The surface this nanobody covers belongs to a bacterial toxin of the RelE/ParE family, from a type II toxin-antitoxin system. It consists of a patch of strands and the loops beside them, including the C-terminal tail, and it mixes nonpolar side chains with arginines and lysines.

Target sequence: MTAKPYRIEWRPMAREDLRAILRYIGKDNPAGAKSFGKELREKTKTLARHPELGRHGRPGLPEWLRELIVHPNYIVFYRVLAQARTVEILRVKHAAQKTP

Starting nanobody: EVQLLESGGGEVQPGGSLRLSCAASGFTIRDYNVTWYRQAPGKQREWVSVILSKGVTFYAESVKGRFTISRDNAKNTLYLQMSSLRAEDTAVYYCAKIKGNIWDDKGLYWGQGTLVTVKP

Modelled complex:
């Protein structure tokens, strides 16, 4: 018996992040933008049944903030609203960060 | 050597405002996630706000709409603008910088803290 899937909600800023990324990629690579968009949707859809998939609890970040790595270079920031059974997609950002 | 030095704390009446500063040295503040925490007497240290290297900000629900995190990259300084202060905001405020990267968490560097007292 499988628990009911969570609803996936995209916040306005996350939708804008995705739009900007797709425009950036699609400027020189329309097929790549389409492929990225498909992969992103598939990976985030997985959160409906596996909301715990993204890591959380990293130092300096709030414990409710989860990070899902999508494609080698992108992070989906999301949170899980357990009472509402909703996964909220907050931001999508390129994962470039300097190593100390 | 990484160092973080908070300042700007003090006593304030309810509804008042303060601006905290965190002067950073030993690293470039723009390149890292930098965070404010606070600790009220007898309580566990509580996360307040973070600004990511990409400029994204997040806030604890208890301070959202009242506090604003920002940075001045030229001065290598992190700020916390606090407004509509309440008695429950009384705490020692700390800034913190992550030691690791997105792949490897190694804890935090901490400042010494600055005391904010909101008089009842």
């Amino acid at each position: 018996m499988t628990a009911k899937p969570y609803r996936i909600e995209w916040r306005p800023m996350a939708r804008e992040d995705l739009r900007a990324i797709l425009r950036y990629i699609g400027k020189d690579n329309p097929a790549g933008a389409k492929s990225f968009g498909k992969e992103l949707r598939e990976k985030t859809k997985t959160l409906a049944r596996h909301p715990e998939l993204g890591r959380h609890g990293r130092p300096g970040l709030p414990e409710w903030l989860r990070e899902l790595i999508v494609h080698p270079n992108y992070i989906v920031f999301y949170r899980v609203l357990a009472q509402a059974r909703t996964v909220e997609i907050l931001r999508v950002k390129h994962a470039a960060q300097k190593t100390p | 050597e990484v160092q973080l030095l908070e300042s700007g704390g003090g006593e304030v009446q309810p509804g008042g405002s303060l601006r905290l500063s965190c002067a950073a040295s030993g690293f470039t503040i723009r390149d890292y996630n930098v965070t404010w925490y606070r600790q009220a007497p007898g309580k566990q240290r509580e996360w307040v706000s973070v600004i990511l290297s990409k400029g994204v900000t997040f806030y604890a629900e208890s301070v959202k709409g009242r506090f604003t995190i920002s940075r001045d990259n030229a001065k290598n300084t992190l700020y916390l603008q606090m407004s509509s202060l309440r008695a429950e905001d009384t705490a020692v405020y700390y800034c913190a910088k992550i030691k690791g990267n997105i792949w490897d968490d190694k804890g935090l560097y901490w400042g010494q803290g600055t005391l904010v007292t909101v008089k009842p």

None of these binders has been made or assayed, so every structure and binding effect is a prediction. Residues are numbered sequentially along each chain, not by an antibody scheme, and all replacements are in the binder.

At the start, binder Thr35, Tyr37 and Trp47 hydrogen-bond to the backbone of target Gly60. Among the binding loops, CDR2 lies across the target's strands, CDR3 reaches the loop around target Pro59 as well as the tail, and CDR1 meets target Lys98. Each variant is built on the current lead and compared with it, beginning with this design.

The first variant combines Val50Leu and Val56Glu in CDR2 with Gly100Leu in CDR3, and its predicted affinity is far lower. In the lead, Val50 rests against target Leu61 and Val56 against target Arg91 and Lys93, while Gly100 has no steady partner. The variant cannot be placed on the target with confidence. Added bulk or a new charge could be responsible, but the replacements cannot be judged separately, and none is kept.

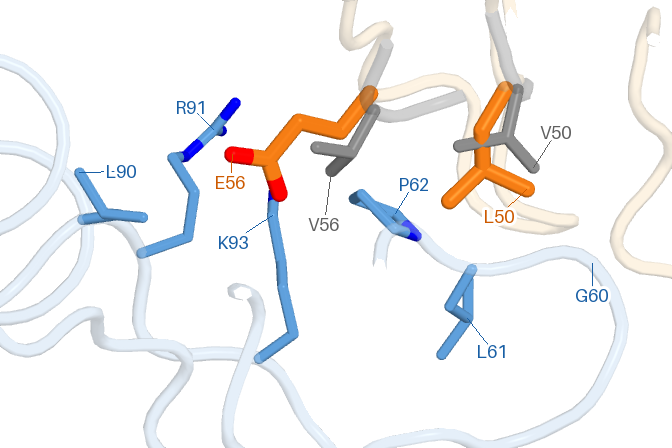
Val56Glu and Val50Leu, overlaid on the earlier pose, with old side chains in gray, new ones in orange, and target residues including Leu61, Arg91 and Lys93 in blue. These views use one predicted model apiece and draw its polar contacts as dashes; the text goes by what most predictions agree on, which may be fewer bonds.

Asp105Met, in CDR3, ranks worse and is dropped. The aspartate lies against target Pro59, and with methionine no reliable binding geometry emerges. A nonpolar side chain might seem a natural neighbor for proline, so the result suggests that aspartate offers something else, perhaps a charge that complements this basic target.

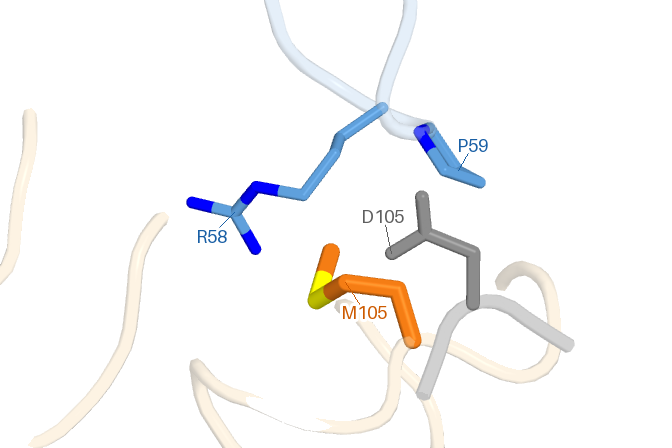
Asp105Met beside target Arg58 and Pro59.

With Lys54Ile, in CDR2, predicted affinity increases. The lysine only grazes target His94 and Ala96, whereas isoleucine settles against target Phe77, Lys93 and Ala95. A branched hydrocarbon suits both an aromatic ring and the methylene stem of a lysine, and removing a positive charge near target Lys93 may also help. Although binder Asp31 loses its salt bridge to target Lys98, this variant becomes the current lead.

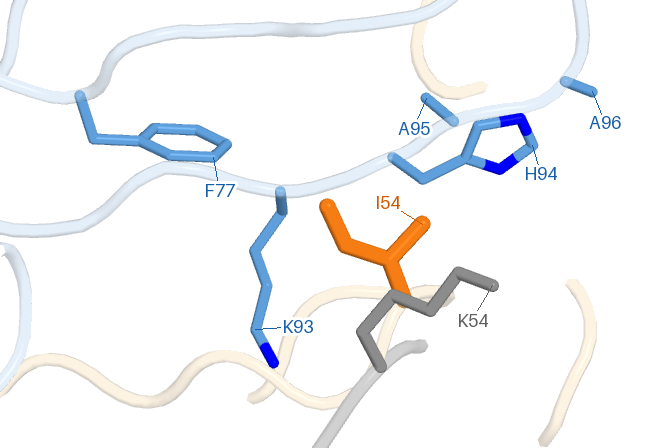
Lys54Ile among target Phe77, Lys93, His94, Ala95 and Ala96.

Trp103Asp, in CDR3, outperforms that lead in silico. The tryptophan touches target Ile69 and Ile75 and makes backbone-mediated hydrogen bonds with target Arg55 and Ala96. Aspartate trades all of this for a salt bridge to target Arg55. Elsewhere, binder Ile98 gains contact with target Pro59, while Tyr37 lets go of target Gly60 and Val56 of target Arg91. In this version of the loop, the charge pair seems to be worth more than the ring's contacts. Asp103 is carried forward with Ile54.

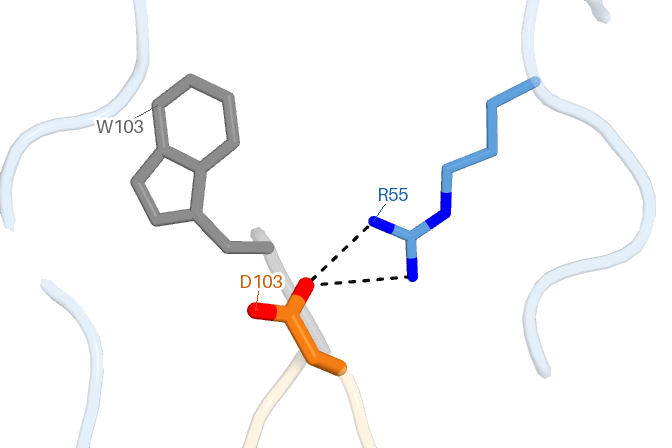
Trp103Asp and target Arg55, with the previous binder overlaid on the new pose.

Val56Gln is predicted to bind worse, so valine stays. Valine lies along target Lys93, while glutamine instead contacts target Arg91 and hydrogen-bonds to it. A polar group must give up water to form such a bond, and here the gain probably fails to repay the loss of compact nonpolar packing.

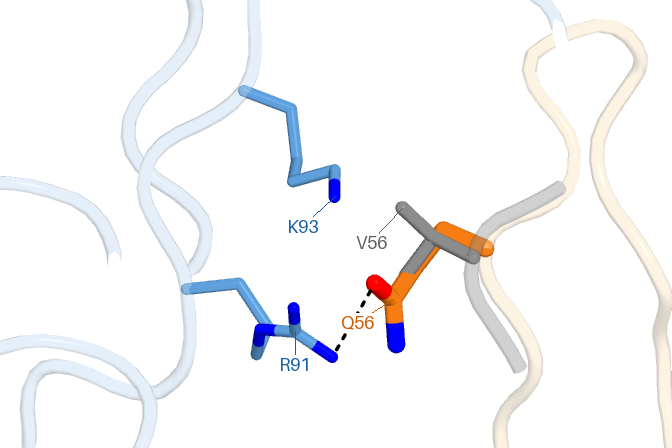
Val56Gln next to target Arg91 and Lys93.

Gly100Arg leaves predicted affinity about the same and is not adopted. Neither residue makes a lasting contact with the target. Even within CDR3, a position that lies outside the interface can absorb a large change in size and charge.

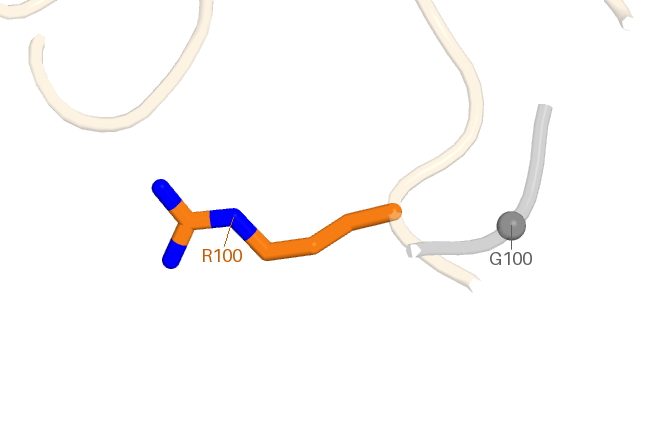
Gly100Arg, with no target residue near enough to show.

For Leu52Asp, in CDR2, predicted affinity decreases sharply. Leucine sits against target Phe77, and the aspartate variant has no dependable placement. The two side chains branch similarly, but a carboxylate is costly to bury beside a phenyl ring, which is the likely reason. The lead keeps Leu52.

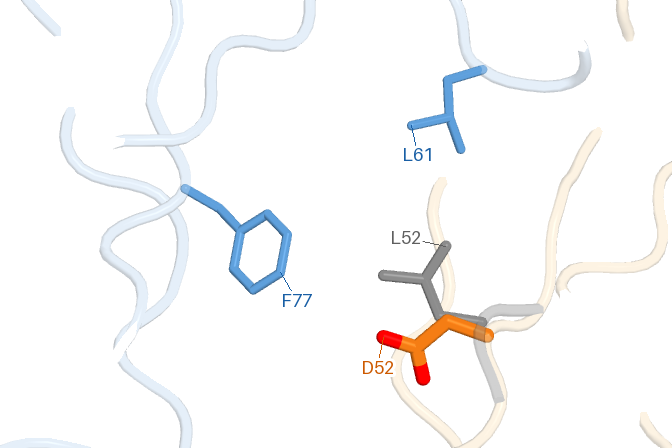
Leu52Asp, superimposed on the earlier pose, near target Leu61 and Phe77.

Asp103Ile underperforms in silico and is set aside. The salt bridge to target Arg55 disappears, isoleucine finds no stable contact in exchange, and binder Phe58 loses touch with target Arg91. Position 103 apparently needs to engage this arginine-rich loop, which nonpolar character alone does not ensure.

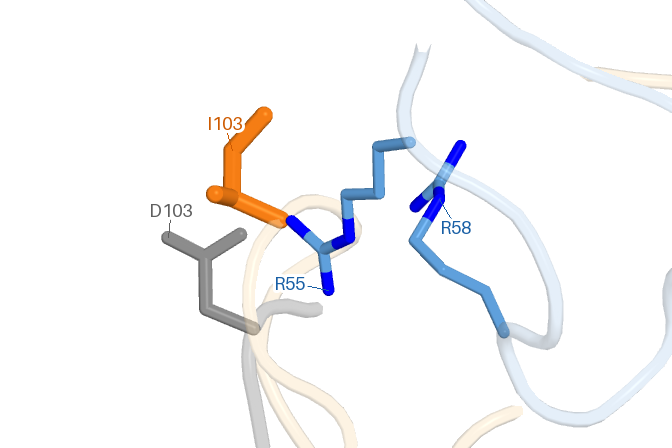
Asp103Ile near target Arg55 and Arg58.

Asp31Glu, in CDR1, ranks about level with the current lead, which is retained. Here the aspartate only brushes target Lys98, and glutamate has no consistent partner. The replacement preserves the charge and has little contact to disturb.

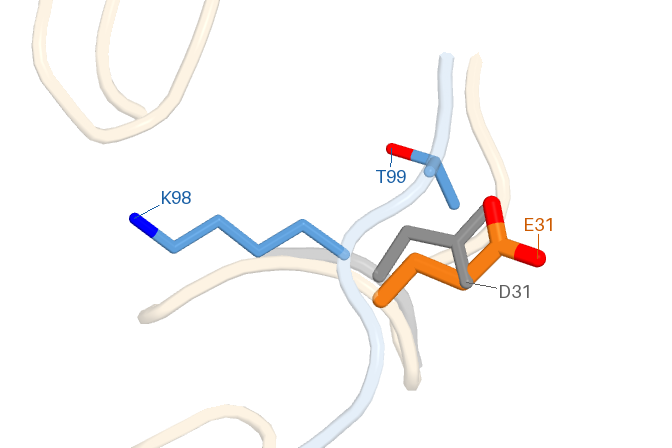
Asp31Glu with target Lys98 and Thr99.

Predicted affinity is essentially unchanged by Lys106Gln, in CDR3, and the lead stands. Neither side chain holds a contact with the target. Removing a positive charge is therefore no general route to improvement against this basic surface; location seems to matter.

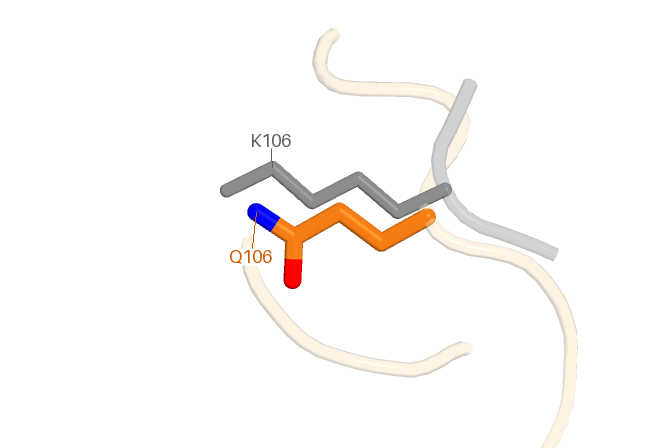
Lys106Gln, with no target residue within drawing range.

The next variant makes three CDR3 replacements, Ile98Pro, Ile102Asn and Asp103Trp, and its predicted affinity is far higher. Pro98 lies against target Pro59, as isoleucine did. Position 102 gives up target Thr99 and now just skims target Arg58 and Pro59. In place of the salt bridge, Trp103 nestles against target Arg55, Arg58 and Glu67 and hydrogen-bonds to the backbone of target His56. Beyond CDR3, binder Asn33 and Leu52 take over from Val50 at target Leu61, Val56 reaches target Phe77, and Phe58 leaves target Trp64.

Tryptophan ranked below aspartate earlier, but it now occupies a different site, where its flat ring is well suited to arginine side chains. Proline and asparagine may reshape the loop so that the ring can get there, although no single replacement can be given the credit. All three pass into the current lead.

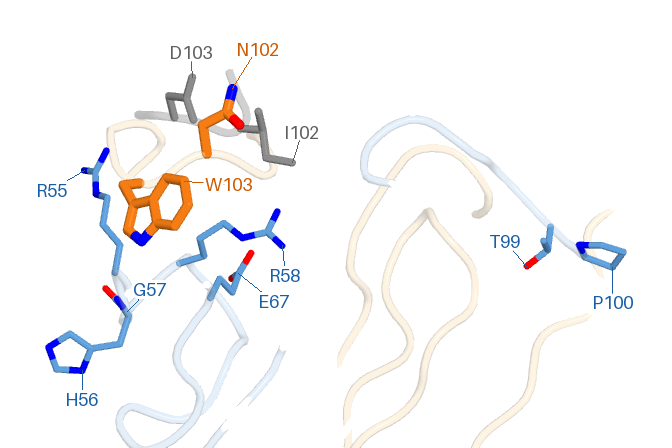
Asp103Trp and Ile102Asn, with target residues including Arg55, His56, Arg58, Glu67 and Thr99.

Asn33Glu, in CDR1, ranks far worse and is rejected. Asparagine touches target Leu61; glutamate keeps that contact and adds a salt bridge to target Arg58, and CDR3 gains contacts with target His56 and Gly57. However, binder Asp31, Ile54 and Val56 part from target Lys98, Gln97 and Phe77, respectively. Those losses, or the cost of burying a charge beside leucine, may outweigh the new salt bridge.

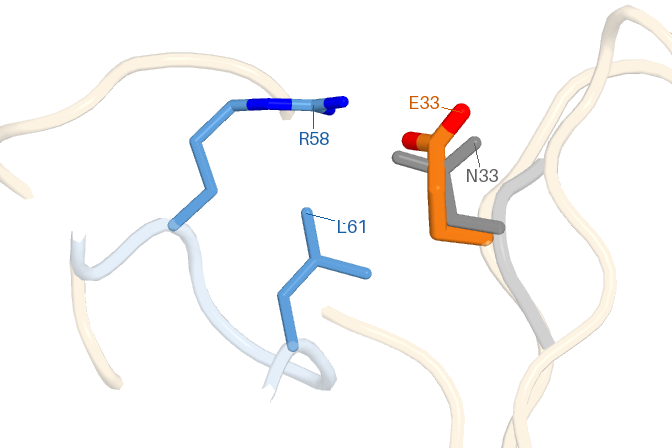
Asn33Glu alongside target Arg58 and Leu61.

Tyr59Trp, in CDR2, is predicted to bind about as well as the lead and is not taken up. Either ring makes only glancing contact with target Trp64. The backbone of binder Gly55 gains a hydrogen bond to target Thr99, while salt bridges to target Lys98 and Arg79 and a contact with target Gln97 drop away, with little net effect.

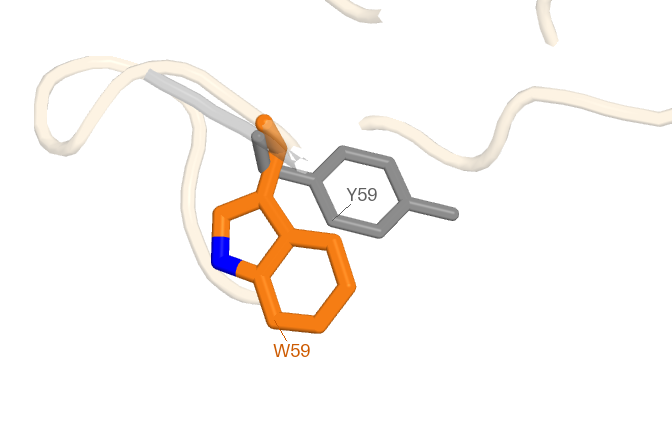
Tyr59Trp, with no target residue close enough to appear.

Arg30Glu, in CDR1, makes no appreciable difference to predicted affinity, so arginine remains. Both side chains sit at the fringe of the interface near target Lys98. Binder Asp31 loses its salt bridge to that lysine, and binder Arg71 its hydrogen bonds to the backbone of target Thr99 and Pro100, which suggests that these links to the end of the tail contribute little.

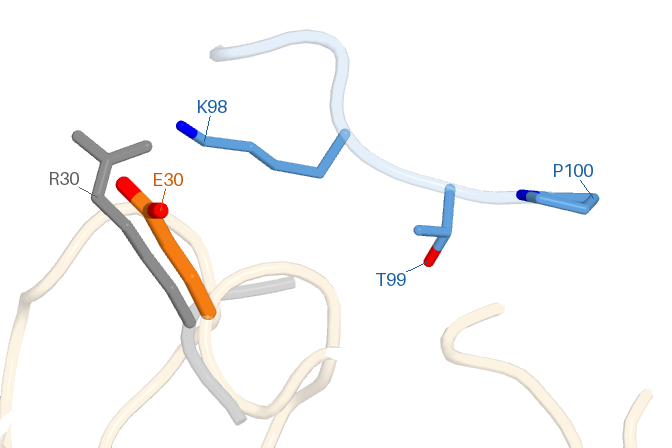
Arg30Glu near target Lys98, Thr99 and Pro100.

With Ser53Tyr, in CDR2, predicted affinity is much lower. Serine scarcely reaches target Thr99, whereas tyrosine presses on target Ala96 and hydrogen-bonds to its backbone. The whole binder shifts: Tyr37 and Val50 regain target Gly60 and Leu61, but Asn33 and Leu52 lose that leucine, and Ile54 loses target Gln97. The large ring probably makes its own contacts by displacing its neighbors. Serine is kept.

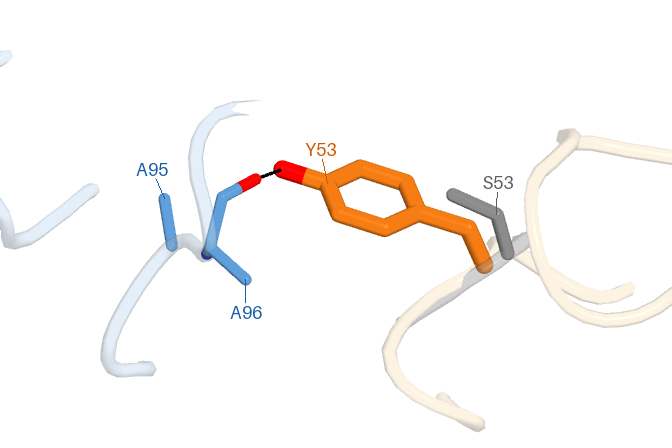
Ser53Tyr beside target Ala95 and Ala96.

Asp105Ser decreases predicted affinity and is discarded. Both residues are only marginally in touch with target Pro59, so their direct contacts do not explain the result. Other contacts rearrange, with binder Val50 again replacing Asn33 and Leu52 at target Leu61. Since methionine also ranked worse here, the carboxylate may matter for loop shape or for longer-range attraction to the target.

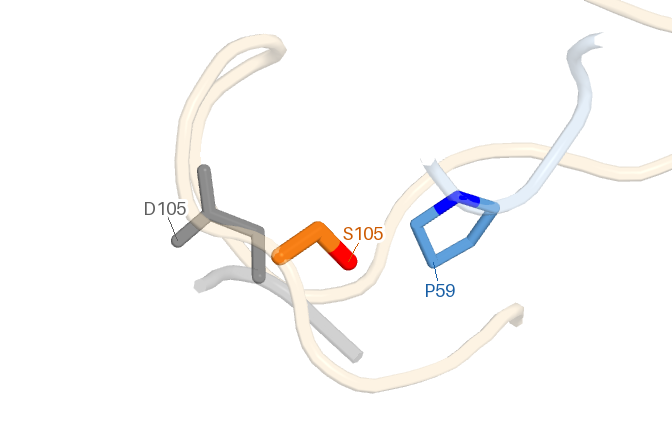
Asp105Ser next to target Pro59.

Val50Trp underperforms by a wide margin in silico, leaving the lead unchanged. Valine now makes only light contact with target Gly60 and Leu61, yet tryptophan yields no convincing complex. Light contact need not mean spare room, and an indole here probably crowds the target's loop.

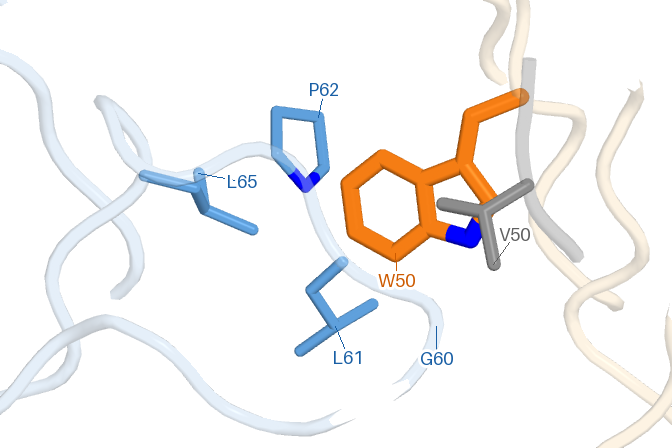
Val50Trp with target Gly60, Leu61, Pro62 and Leu65.

Together, Phe58Leu in CDR2 and Asp105Ile and Leu108Gln in CDR3 are predicted to bind far worse, and none is retained. In the lead, Phe58 fits among target Leu65, Phe77, Leu90 and Arg91, while Leu108 rests on target Pro59 and Asp105 grazes it. The variant's position on the target is uncertain. It shrinks one nonpolar side chain, makes another polar and removes the aspartate, and any of these could contribute.

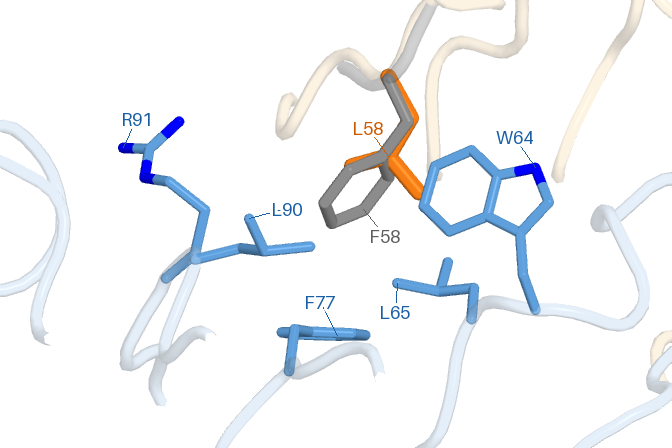
Phe58Leu, overlaid on the earlier pose, among target Trp64, Leu65, Phe77, Leu90 and Arg91.

A variant carrying Ile54Lys, Val56Glu and Trp103Lys ranks far worse and is not kept. Ile54 contacts target Phe77, Lys93 and Gln97, whereas lysine merely skirts the tail. Glu56 forms a salt bridge with target Lys93 but lacks valine's contact with target Phe77. Lys103 holds none of tryptophan's contacts and may be repelled by target Arg55 and Arg58. The individual costs cannot be separated, though the result agrees with the earlier preference for isoleucine over lysine at position 54.

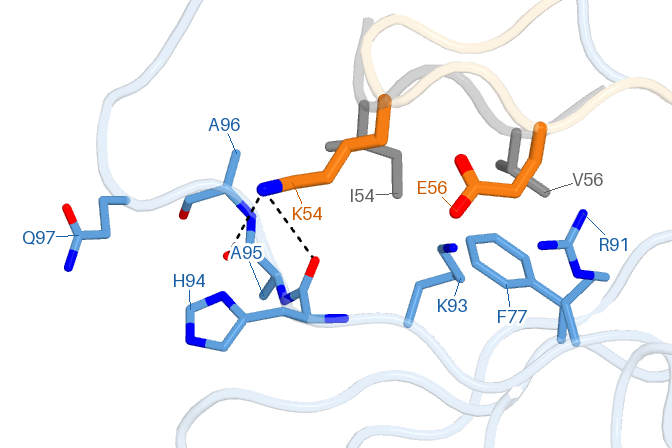
Ile54Lys and Val56Glu, with target residues including Phe77, Arg91, Lys93 and Gln97.

The best design overall carries Lys54Ile, Ile98Pro and Ile102Asn, with position 103 returned to its original tryptophan. Its predicted affinity is far higher than that of the start, and its interface is modelled with confidence.

Final nanobody: EVQLLESGGGEVQPGGSLRLSCAASGFTIRDYNVTWYRQAPGKQREWVSVILSIGVTFYAESVKGRFTISRDNAKNTLYLQMSSLRAEDTAVYYCAKPKGNNWDDKGLYWGQGTLVTVKP

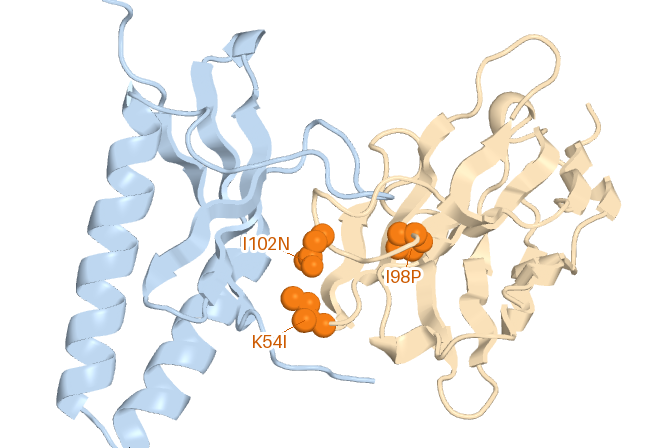
The final complex, with the target in pale blue, the binder in pale orange, and side chains that differ from the start as orange spheres.

Against this target, the predictions favor a nonpolar CDR2 face over target Phe77 and its neighbors Leu61, Leu65, Leu90, Arg91 and Lys93. Single replacements support aliphatic side chains at binder Leu52, Ile54 and Val56, while the case for an aromatic Phe58 rests on its contacts and on a combined variant. At binder position 103, they favor a side chain that engages target Arg55: aspartate in the original loop or, better, tryptophan accompanied by Pro98 and Asn102. Binder Pro98 and Leu108 cover target Pro59, and binder Thr35 and Trp47, which were not varied, hydrogen-bond to the backbone of target Gly60.

The predictions also favor keeping the binder small at positions 50 and 53, with asparagine at 33 and aspartate at 105. Positions 30, 31, 59, 100 and 106 tolerate the replacements tried, without benefit. The changes to avoid are bulky rings at the tight positions, charged or polar groups in the nonpolar CDR2 face, and new hydrogen bonds or salt bridges that come at the expense of existing packing.